# Shaping a minibinder against RuvC

A surface that mixes greasy and charged side chains asks two things of a binder: bury the nonpolar groups, and leave no charge stripped of water without a partner. This site on the crossover junction endodeoxyribonuclease RuvC poses that problem, with hydrophobic residues on its strands and acidic ones nearby.

Target sequence: MVVLGIDPGTANTGYGVVFSQARTLAALDGGTIQTTARTSLERRLAHIHGQVGELIAEHEPDALAIEELYFGANARSAFAVGQARGVVLLAAGSAGVPCFSYTPQQIKQAVCGSGRAAKDQVQRMVGTLLSLPEPPEPDHAADALAVGICHANGAPMRLAITGHREEPSTDRARTLNRSGALTDRARTHDRSEAFTDWAGMPNRSGAS

Starting 65-residue binder: MRLKARLEFVAENSALDAKAAYFALMYRKAVTKYRGSDKEKEILSAISEILEEHPELREKFLELV

Predicted complex (target, then binder):
């Protein structure tokens, strides 16, 4: 199973692509989609939508996993996150990719075994679970990979954004011998740089 | 291209079972979904080149395909 994890934000949208089979995990991709406040909101949202569409075309994920929108302390921040989240969901919906939403507590529980785990503990555990030499960077990429791991580990299933689902990706057991769902059509826009950012190599901004 | 860089990264950084399973998945997609396309050639070339440098992965991969 291939999962595209998303940590949505207008200025920074984290993304992470996780491969899962049996009880094994691998990181396939990760980084951030960056936009600048000097660009109009509609162009920033179009950029996020386009980059997510390219990720979906490249990886052909079986699912998109996204962090739940939080309406706690700041309505303006929640609104901006909601706009970024909306274009991510649009890109997935346009490609026929099912979406699943997770709370921070669900993500922490799935990654660390505790819904109250500290942020840096989650990020370190992401590195361990994905067999990486170091925790992934930047923080948004690590957070997006955590969302992907959460879905791959079968954390609270049936809470899809599009409603309750009875049939999650049960084909995972059968895909050990065959998968028809993945594509490696390489649209390399920003992906090579995102991968190098995550590995600590020089960063090329995706804010264009 | 980025495909080969991704496969190289997976080959060097993932647990043996995970990377072998991913390479097997990519091989099967190439020979089924992308049969007869330039993408098939790209994937199979990248897999072949990487497996020459990773004998343990190659052995495990061959058990799965």
């Amino acid at each position: 199973m291939v999962v595209l994890g998303i940590d949505p934000g207008t200025a920074n949208t984290g993304y992470g692509v996780v491969f899962s089979q049996a009880r094994t995990l691998a990181a396939l991709d990760g980084g951030t989609i960056q936009t600048t406040a000097r660009t109009s909101l509609e162009r920033r949202l179009a950029h996020i939508h386009g980059q997510v569409g390219e990720l979906i075309a490249e990886h052909e994920p079986d699912a998109l996993a996204i962090e739940e929108l939080y309406f706690g302390a700041n309505a303006r921040s929640a609104f901006a996150v909601g706009q970024a989240r909306g274009v991510v969901l649009l890109a997935a919906g346009s490609a026929g990719v099912p979406c699943f939403s997770y709370t921070p507590q669900q993500i922490k529980q799935a990654v660390c075994g505790s819904g109250r785990a500290a942020k840096d503990q989650v990020q370190r555990m992401v590195g361990t679970l994905l067999s990486l030499p170091e925790p992934p960077e930047p923080d948004h990429a690590a957070d997006a990979l955590a969302v992907g791991i959460c879905h791959a580990n079968g954390a609270p299933m049936r809470l899809a954004i599009t409603g309750h689902r009875e049939e999650p990706s049960t084909d995972r057991a059968r895909t050990l011998n065959r998968s028809g769902a993945l594509t490696d059509r390489a649209r390399t826009h920003d992906r090579s740089e995102a991968f190098t950012d995550w590995a600590g190599m020089p960063n090329r901004s995706g804010a264009s | 291209m980025r495909l080969k860089a991704r496969l190289e990264f997976v080959a060097e950084n993932s647990a043996l079972d995970a990377k072998a399973a991913y390479f097997a998945l990519m091989y099967r997609k190439a020979v089924t979904k992308y049969r007869g396309s330039d993408k098939e050639k790209e994937i199979l070339s990248a897999i072949s080149e990487i497996l020459e440098e990773h004998p343990e992965l190659r052995e495990k991969f061959l058990e799965l395909v």

All structures and outcomes here come from computation, and none is measured.

At the start, the binder's first helix sets R6 against target E58, H59 and L28, and F9 against target L132, F195 and W198. Its second helix lays A21, Y22 and L25 on target F19, while K29, K33 and Y34 meet target E60. Each step makes two changes to the running best, initially this starting design.

## The N-terminus and its neighbouring helix

Step 1. Once R2V and L3F are in the sequence, predicted affinity is lower. In the binder's opening loop, R2 forms a salt bridge with target D29, though it also lies near the like charge of target R191. Valine rests on target E58 instead, and the pose shifts. Position 3 has no lasting contact as either residue, so the lost ion pair is a plausible cost.

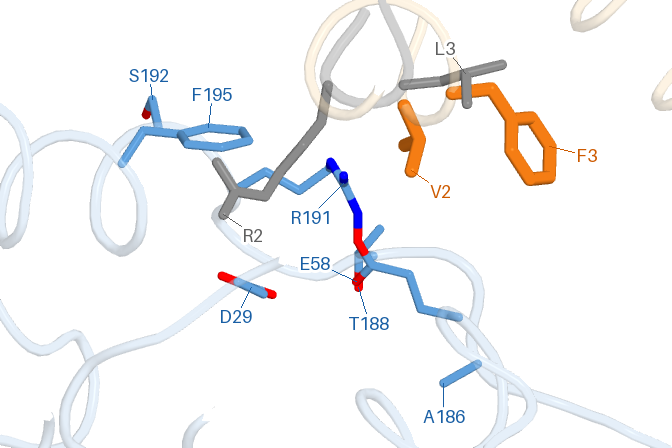
R2V and L3F near target D29, E58 and R191, with old side chains gray, new ones orange and target residues blue. The close-ups each come from a single predicted structure, whose polar contacts are dashed; the text counts only contacts that most of the models share.

Step 2. The R2K, N13D variant is set against the running best, and its computed binding is far inferior. No reliable pose emerges. Lysine keeps the charge at position 2 but lacks arginine's broad hydrogen-bonding group, while aspartate adds a charge where the first helix grazes target L130, S131 and P133. Either could be responsible.

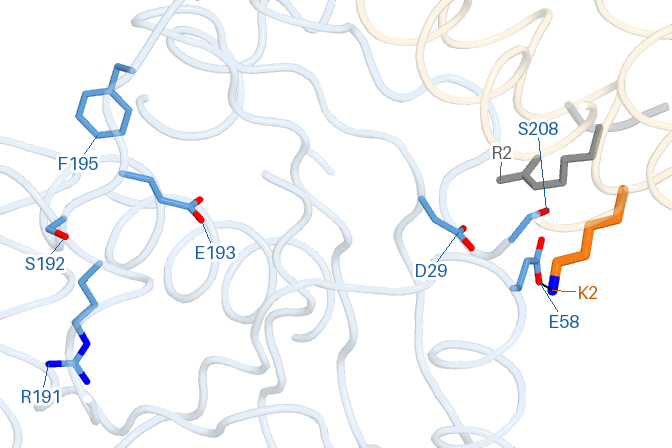
R2K with target D29, E58 and R191.

## The second helix and the target's strands

Step 3. Once Y22D and K39Y are made, the binder is expected to grip far more loosely. The model cannot place it with confidence. Binder Y22 covers target F19 and L28, whereas K39, in the third helix, has no steady partner. Putting a small carboxylate on a hydrophobic patch is the likelier problem.

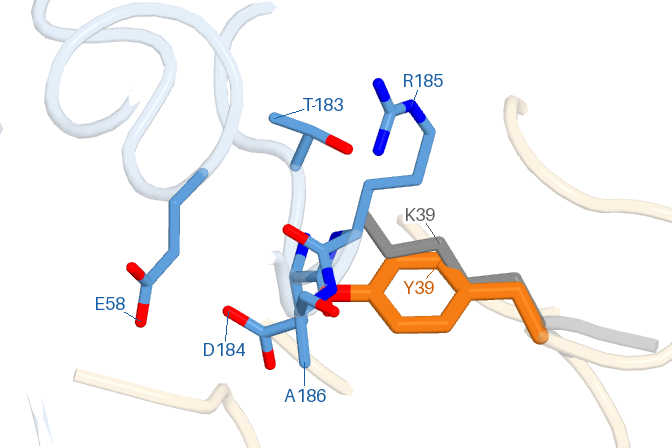
K39Y laid onto the earlier design's pose, near target E58 and R185.

Step 4. With L25F and E53K, predicted affinity is higher. Leucine at binder position 25 touches target F19, and in a shifted pose phenylalanine reaches target V2 as well. The broader ring probably buries more nonpolar surface. Position 53, in the third helix, stays off the target, but its charge reversal may also contribute. Both changes are carried forward.

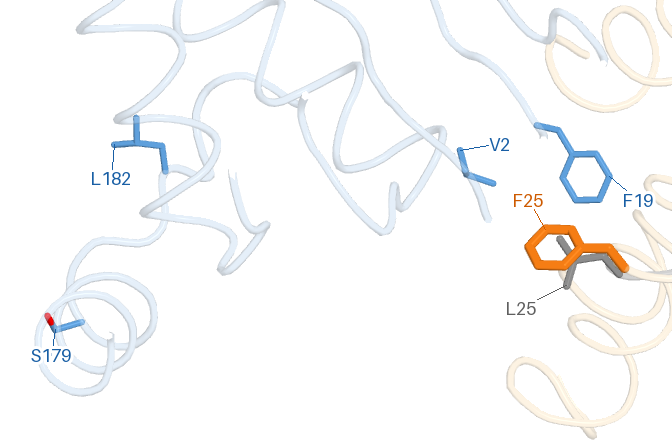
L25F with target V2 and F19.

Step 5. Set against this new running best, the D17E, F25S variant is inferior in modelled binding. Serine still meets target F19 but no longer reaches V2, consistent with a need for nonpolar bulk here. Binder position 17, early in the second helix, only brushes target T24 with either acid.

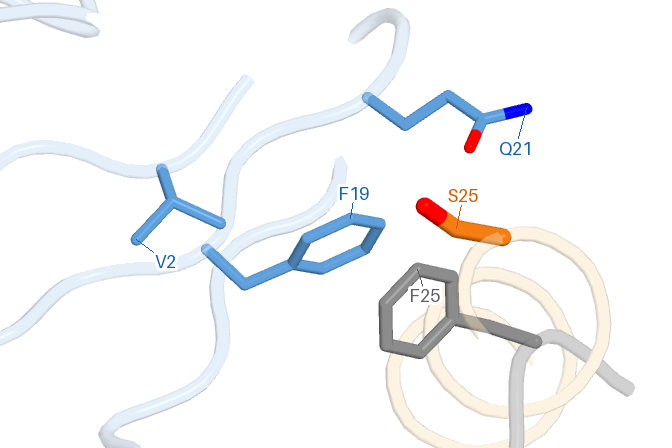
F25S with target V2, F19 and Q21.

Step 6. Once S14Q and Y34M are made, the predicted grip is much looser. There is no trustworthy pose to inspect. Methionine cannot replace the hydrogen bond from binder Y34 to target E60. Glutamine also adds bulk to a binder loop that skims target A26 and S131, so the cause remains open.

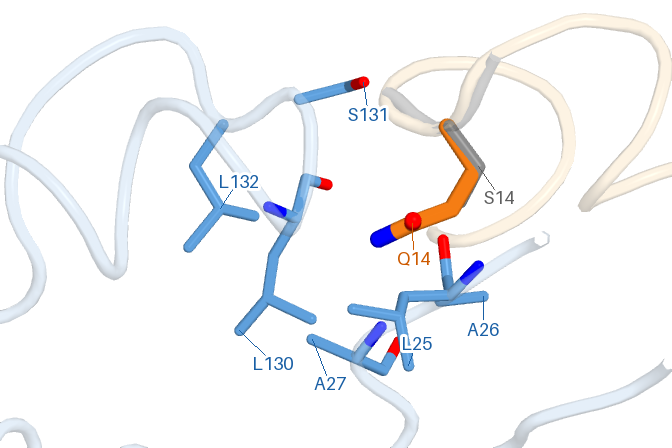
S14Q laid onto the earlier design's pose, near target A26 and S131.

## Both helices along the hydrophobic surface

Step 7. With F9H and A18G in the sequence, computed affinity is far lower. The pose moves, and histidine only grazes target A27 and L28, leaving the L132, F195 and W198 cluster that phenylalanine occupied. Glycine gives up alanine's packing against target T24 and tends to loosen a helix. Both changes remove nonpolar contact, which probably explains the drop.

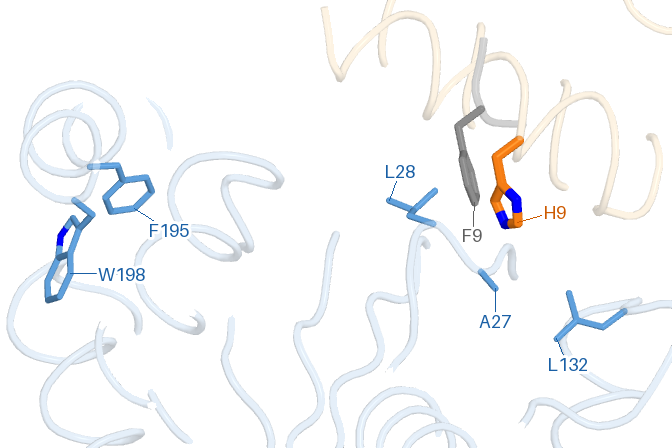
F9H with target A27, L28, L132, F195 and W198.

Step 8. The D17E, K19A variant is compared with the running best, and its predicted binding is superior. Binder E17 still only brushes target T24, and position 19 has no steady contact before or after. The pose adjusts so that binder F9 also meets target A27. Glutamate and alanine both favor helices, so a steadier second helix is one possible reason. The pair is kept, and D17E's part in this gain further suggests that serine was the trouble in step 5.

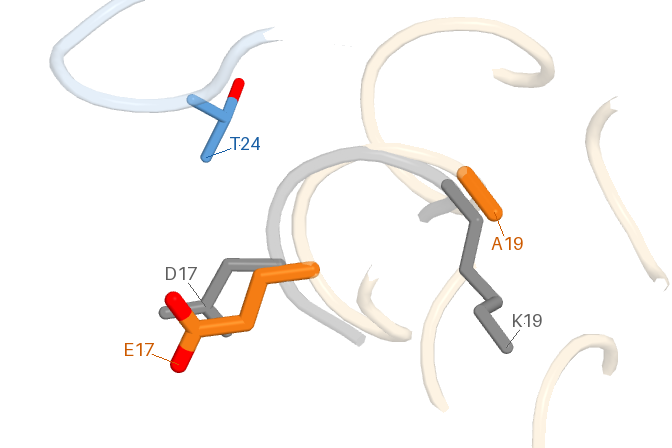
D17E and K19A with target T24.

Step 9. Once F25P and S48E are made, the binder is expected to hold far less tightly. No dependable pose is found. Proline removes the ring that covers target V2 and F19, and it breaks backbone hydrogen bonding within the second helix. That seems more damaging than altering S48, which sits in the third helix without a target partner.

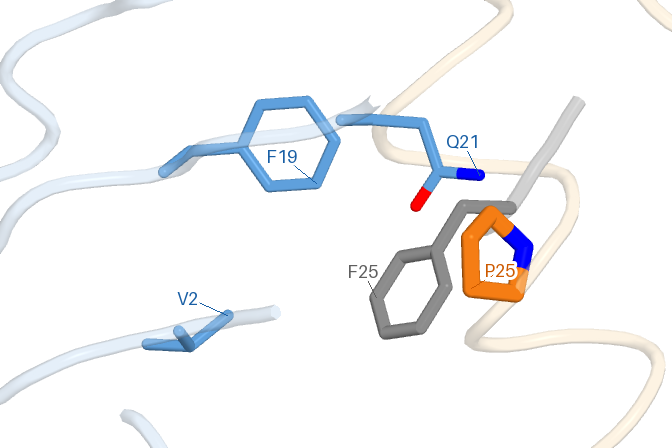
F25P with target V2, F19 and Q21.

Step 10. With A15N and E17L, predicted affinity is essentially unchanged. Asparagine, in the binder's loop, skims target S131 just as alanine does. Leucine now packs against target T24, but the pose shifts and binder F9 loses target W198. The gain and loss may cancel, and the running best stands.

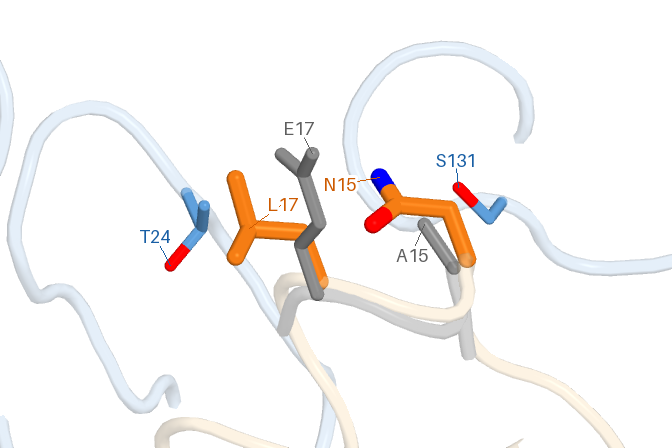
A15N and E17L with target T24 and S131.

## The first helix and the acidic edge

Step 11. The A5E, I47L variant is set against the running best, and its computed binding is superior. Neither new side chain holds a target contact: glutamate in the first helix gives up alanine's faint touch on target A199 and G200, and position 47 lies in the third helix. In the shifted pose, however, binder M1 packs against target D29 and F195 and makes a backbone hydrogen bond to D29. Binder R2 also leaves the vicinity of target R204, a like charge. The benefit appears indirect, and both changes are retained.

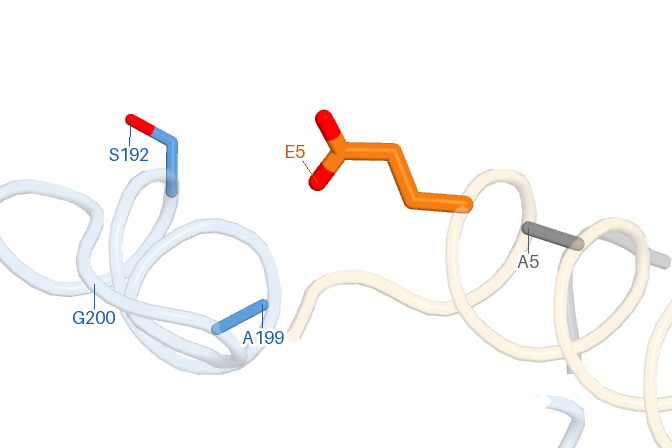
A5E with target S192, A199 and G200.

Step 12. Once R6E and E17P are made, the modelled grip is far weaker. Binder R6 packs against target L28 and H59 and pairs with E58. Glutamate hydrogen-bonds to H59 but puts a negative charge beside E58, and binder M1 loses its contacts as the pose moves. Repulsion is a likely cause, though proline, which still only brushes target T24, may also disturb the second helix.

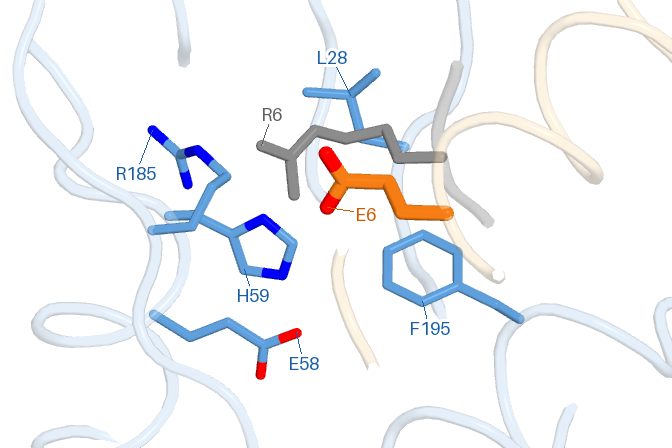
R6E with target L28, E58 and H59.

## The flanks of the interface

Step 13. With R2M and A21G, predicted affinity is much lower. By now binder R2 only grazes target E58, and methionine finds no steady partner. Glycine removes the methyl group that rests on target F19, leaving faint contact with F19 and Q21. The pose shifts, costing binder M1 its hydrogen bond and binder F9 its contact with target W198. Poorer packing and a more flexible helix could contribute, but the changes cannot be separated.

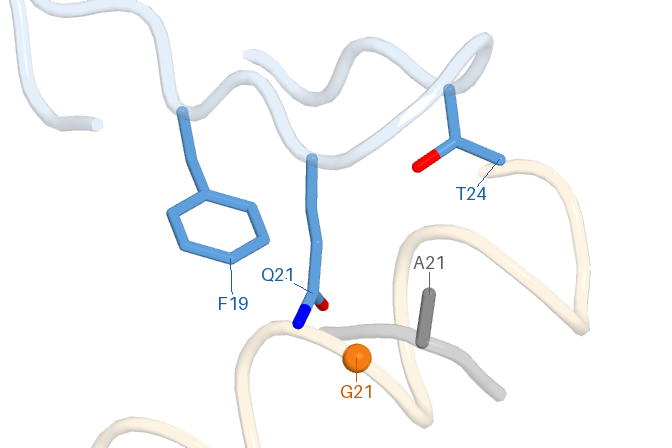
A21G with target F19, Q21 and T24.

Step 14. Against the running best, the E5L, F25Y variant is inferior in computed binding. Tyrosine still covers target V2 and F19, and leucine, like glutamate, has no lasting contact. In the altered pose, binder F9 gains target M201 while binder M1 lets go of target D29 and F195. That release may matter, as may the cost of burying a hydroxyl, but the local contacts do not explain the result.

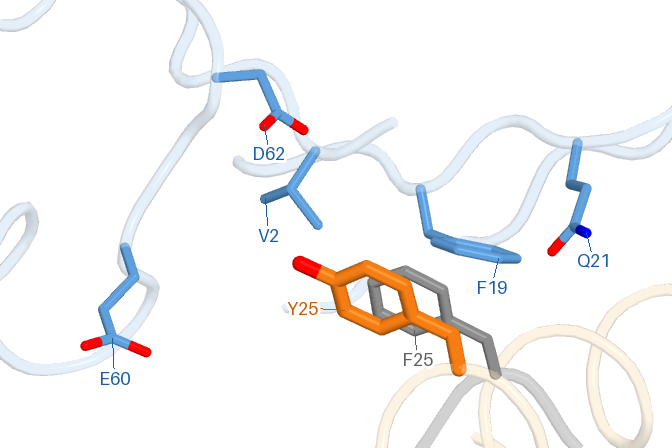
F25Y with target V2, F19 and E60.

Step 15. Once V10L and K33I are made, the binder is expected to grip far more loosely. It adopts a different pose. Leucine in the first helix still touches target L28, as valine does, but isoleucine in the second loses lysine's salt bridge to target E60. That ion pair may help set the orientation, although the larger leucine could also displace the binder.

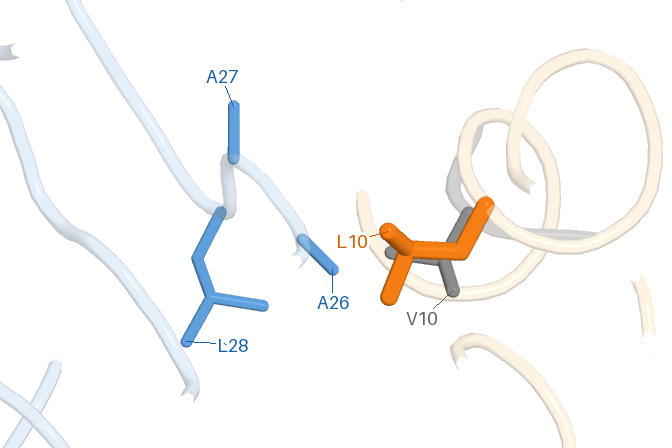
V10L with the old binder laid onto the new pose, near target A26, A27 and L28.

## The interface as a whole

The best design overall comes from step 11 and carries A5E, D17E, K19A, L25F, I47L and E53K. Its interface is modelled with confidence, and its predicted binding is far stronger than the starting design's.

Final sequence: MRLKERLEFVAENSALEAAAAYFAFMYRKAVTKYRGSDKEKEILSALSEILEKHPELREKFLELV

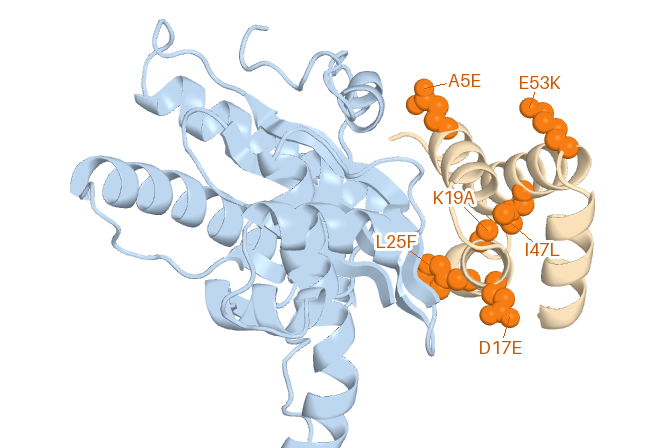
The final complex, with the target pale blue, the binder pale orange and side chains that differ from the start as orange spheres.

Because changes come in pairs, each residue's role is an inference. The predictions favor a hydrophobic center: binder F9 against target A27, L132, F195 and W198, V10 on target L28, A21 on target F19, Y22 across target F19 and L28, and phenylalanine at 25 spanning target V2 and F19.

Around that center, they favor positive charges and hydrogen-bond donors facing the target's acids: binder R6 with E58, and binder K29, K33 and Y34 with E60. Backbone hydrogen bonds from binder M1 to target D29 and binder L3 to target E58 hold the N-terminus, and no variant replacing binder R2 improves the prediction.

They disfavor small or polar replacements in the hydrophobic center, an acid facing target E58, the loss of partners for target E60, and glycine or proline in the second helix. Binder position 17 is comparatively tolerant, and positions with little direct contact are worth varying, since they may change how the whole binder sits.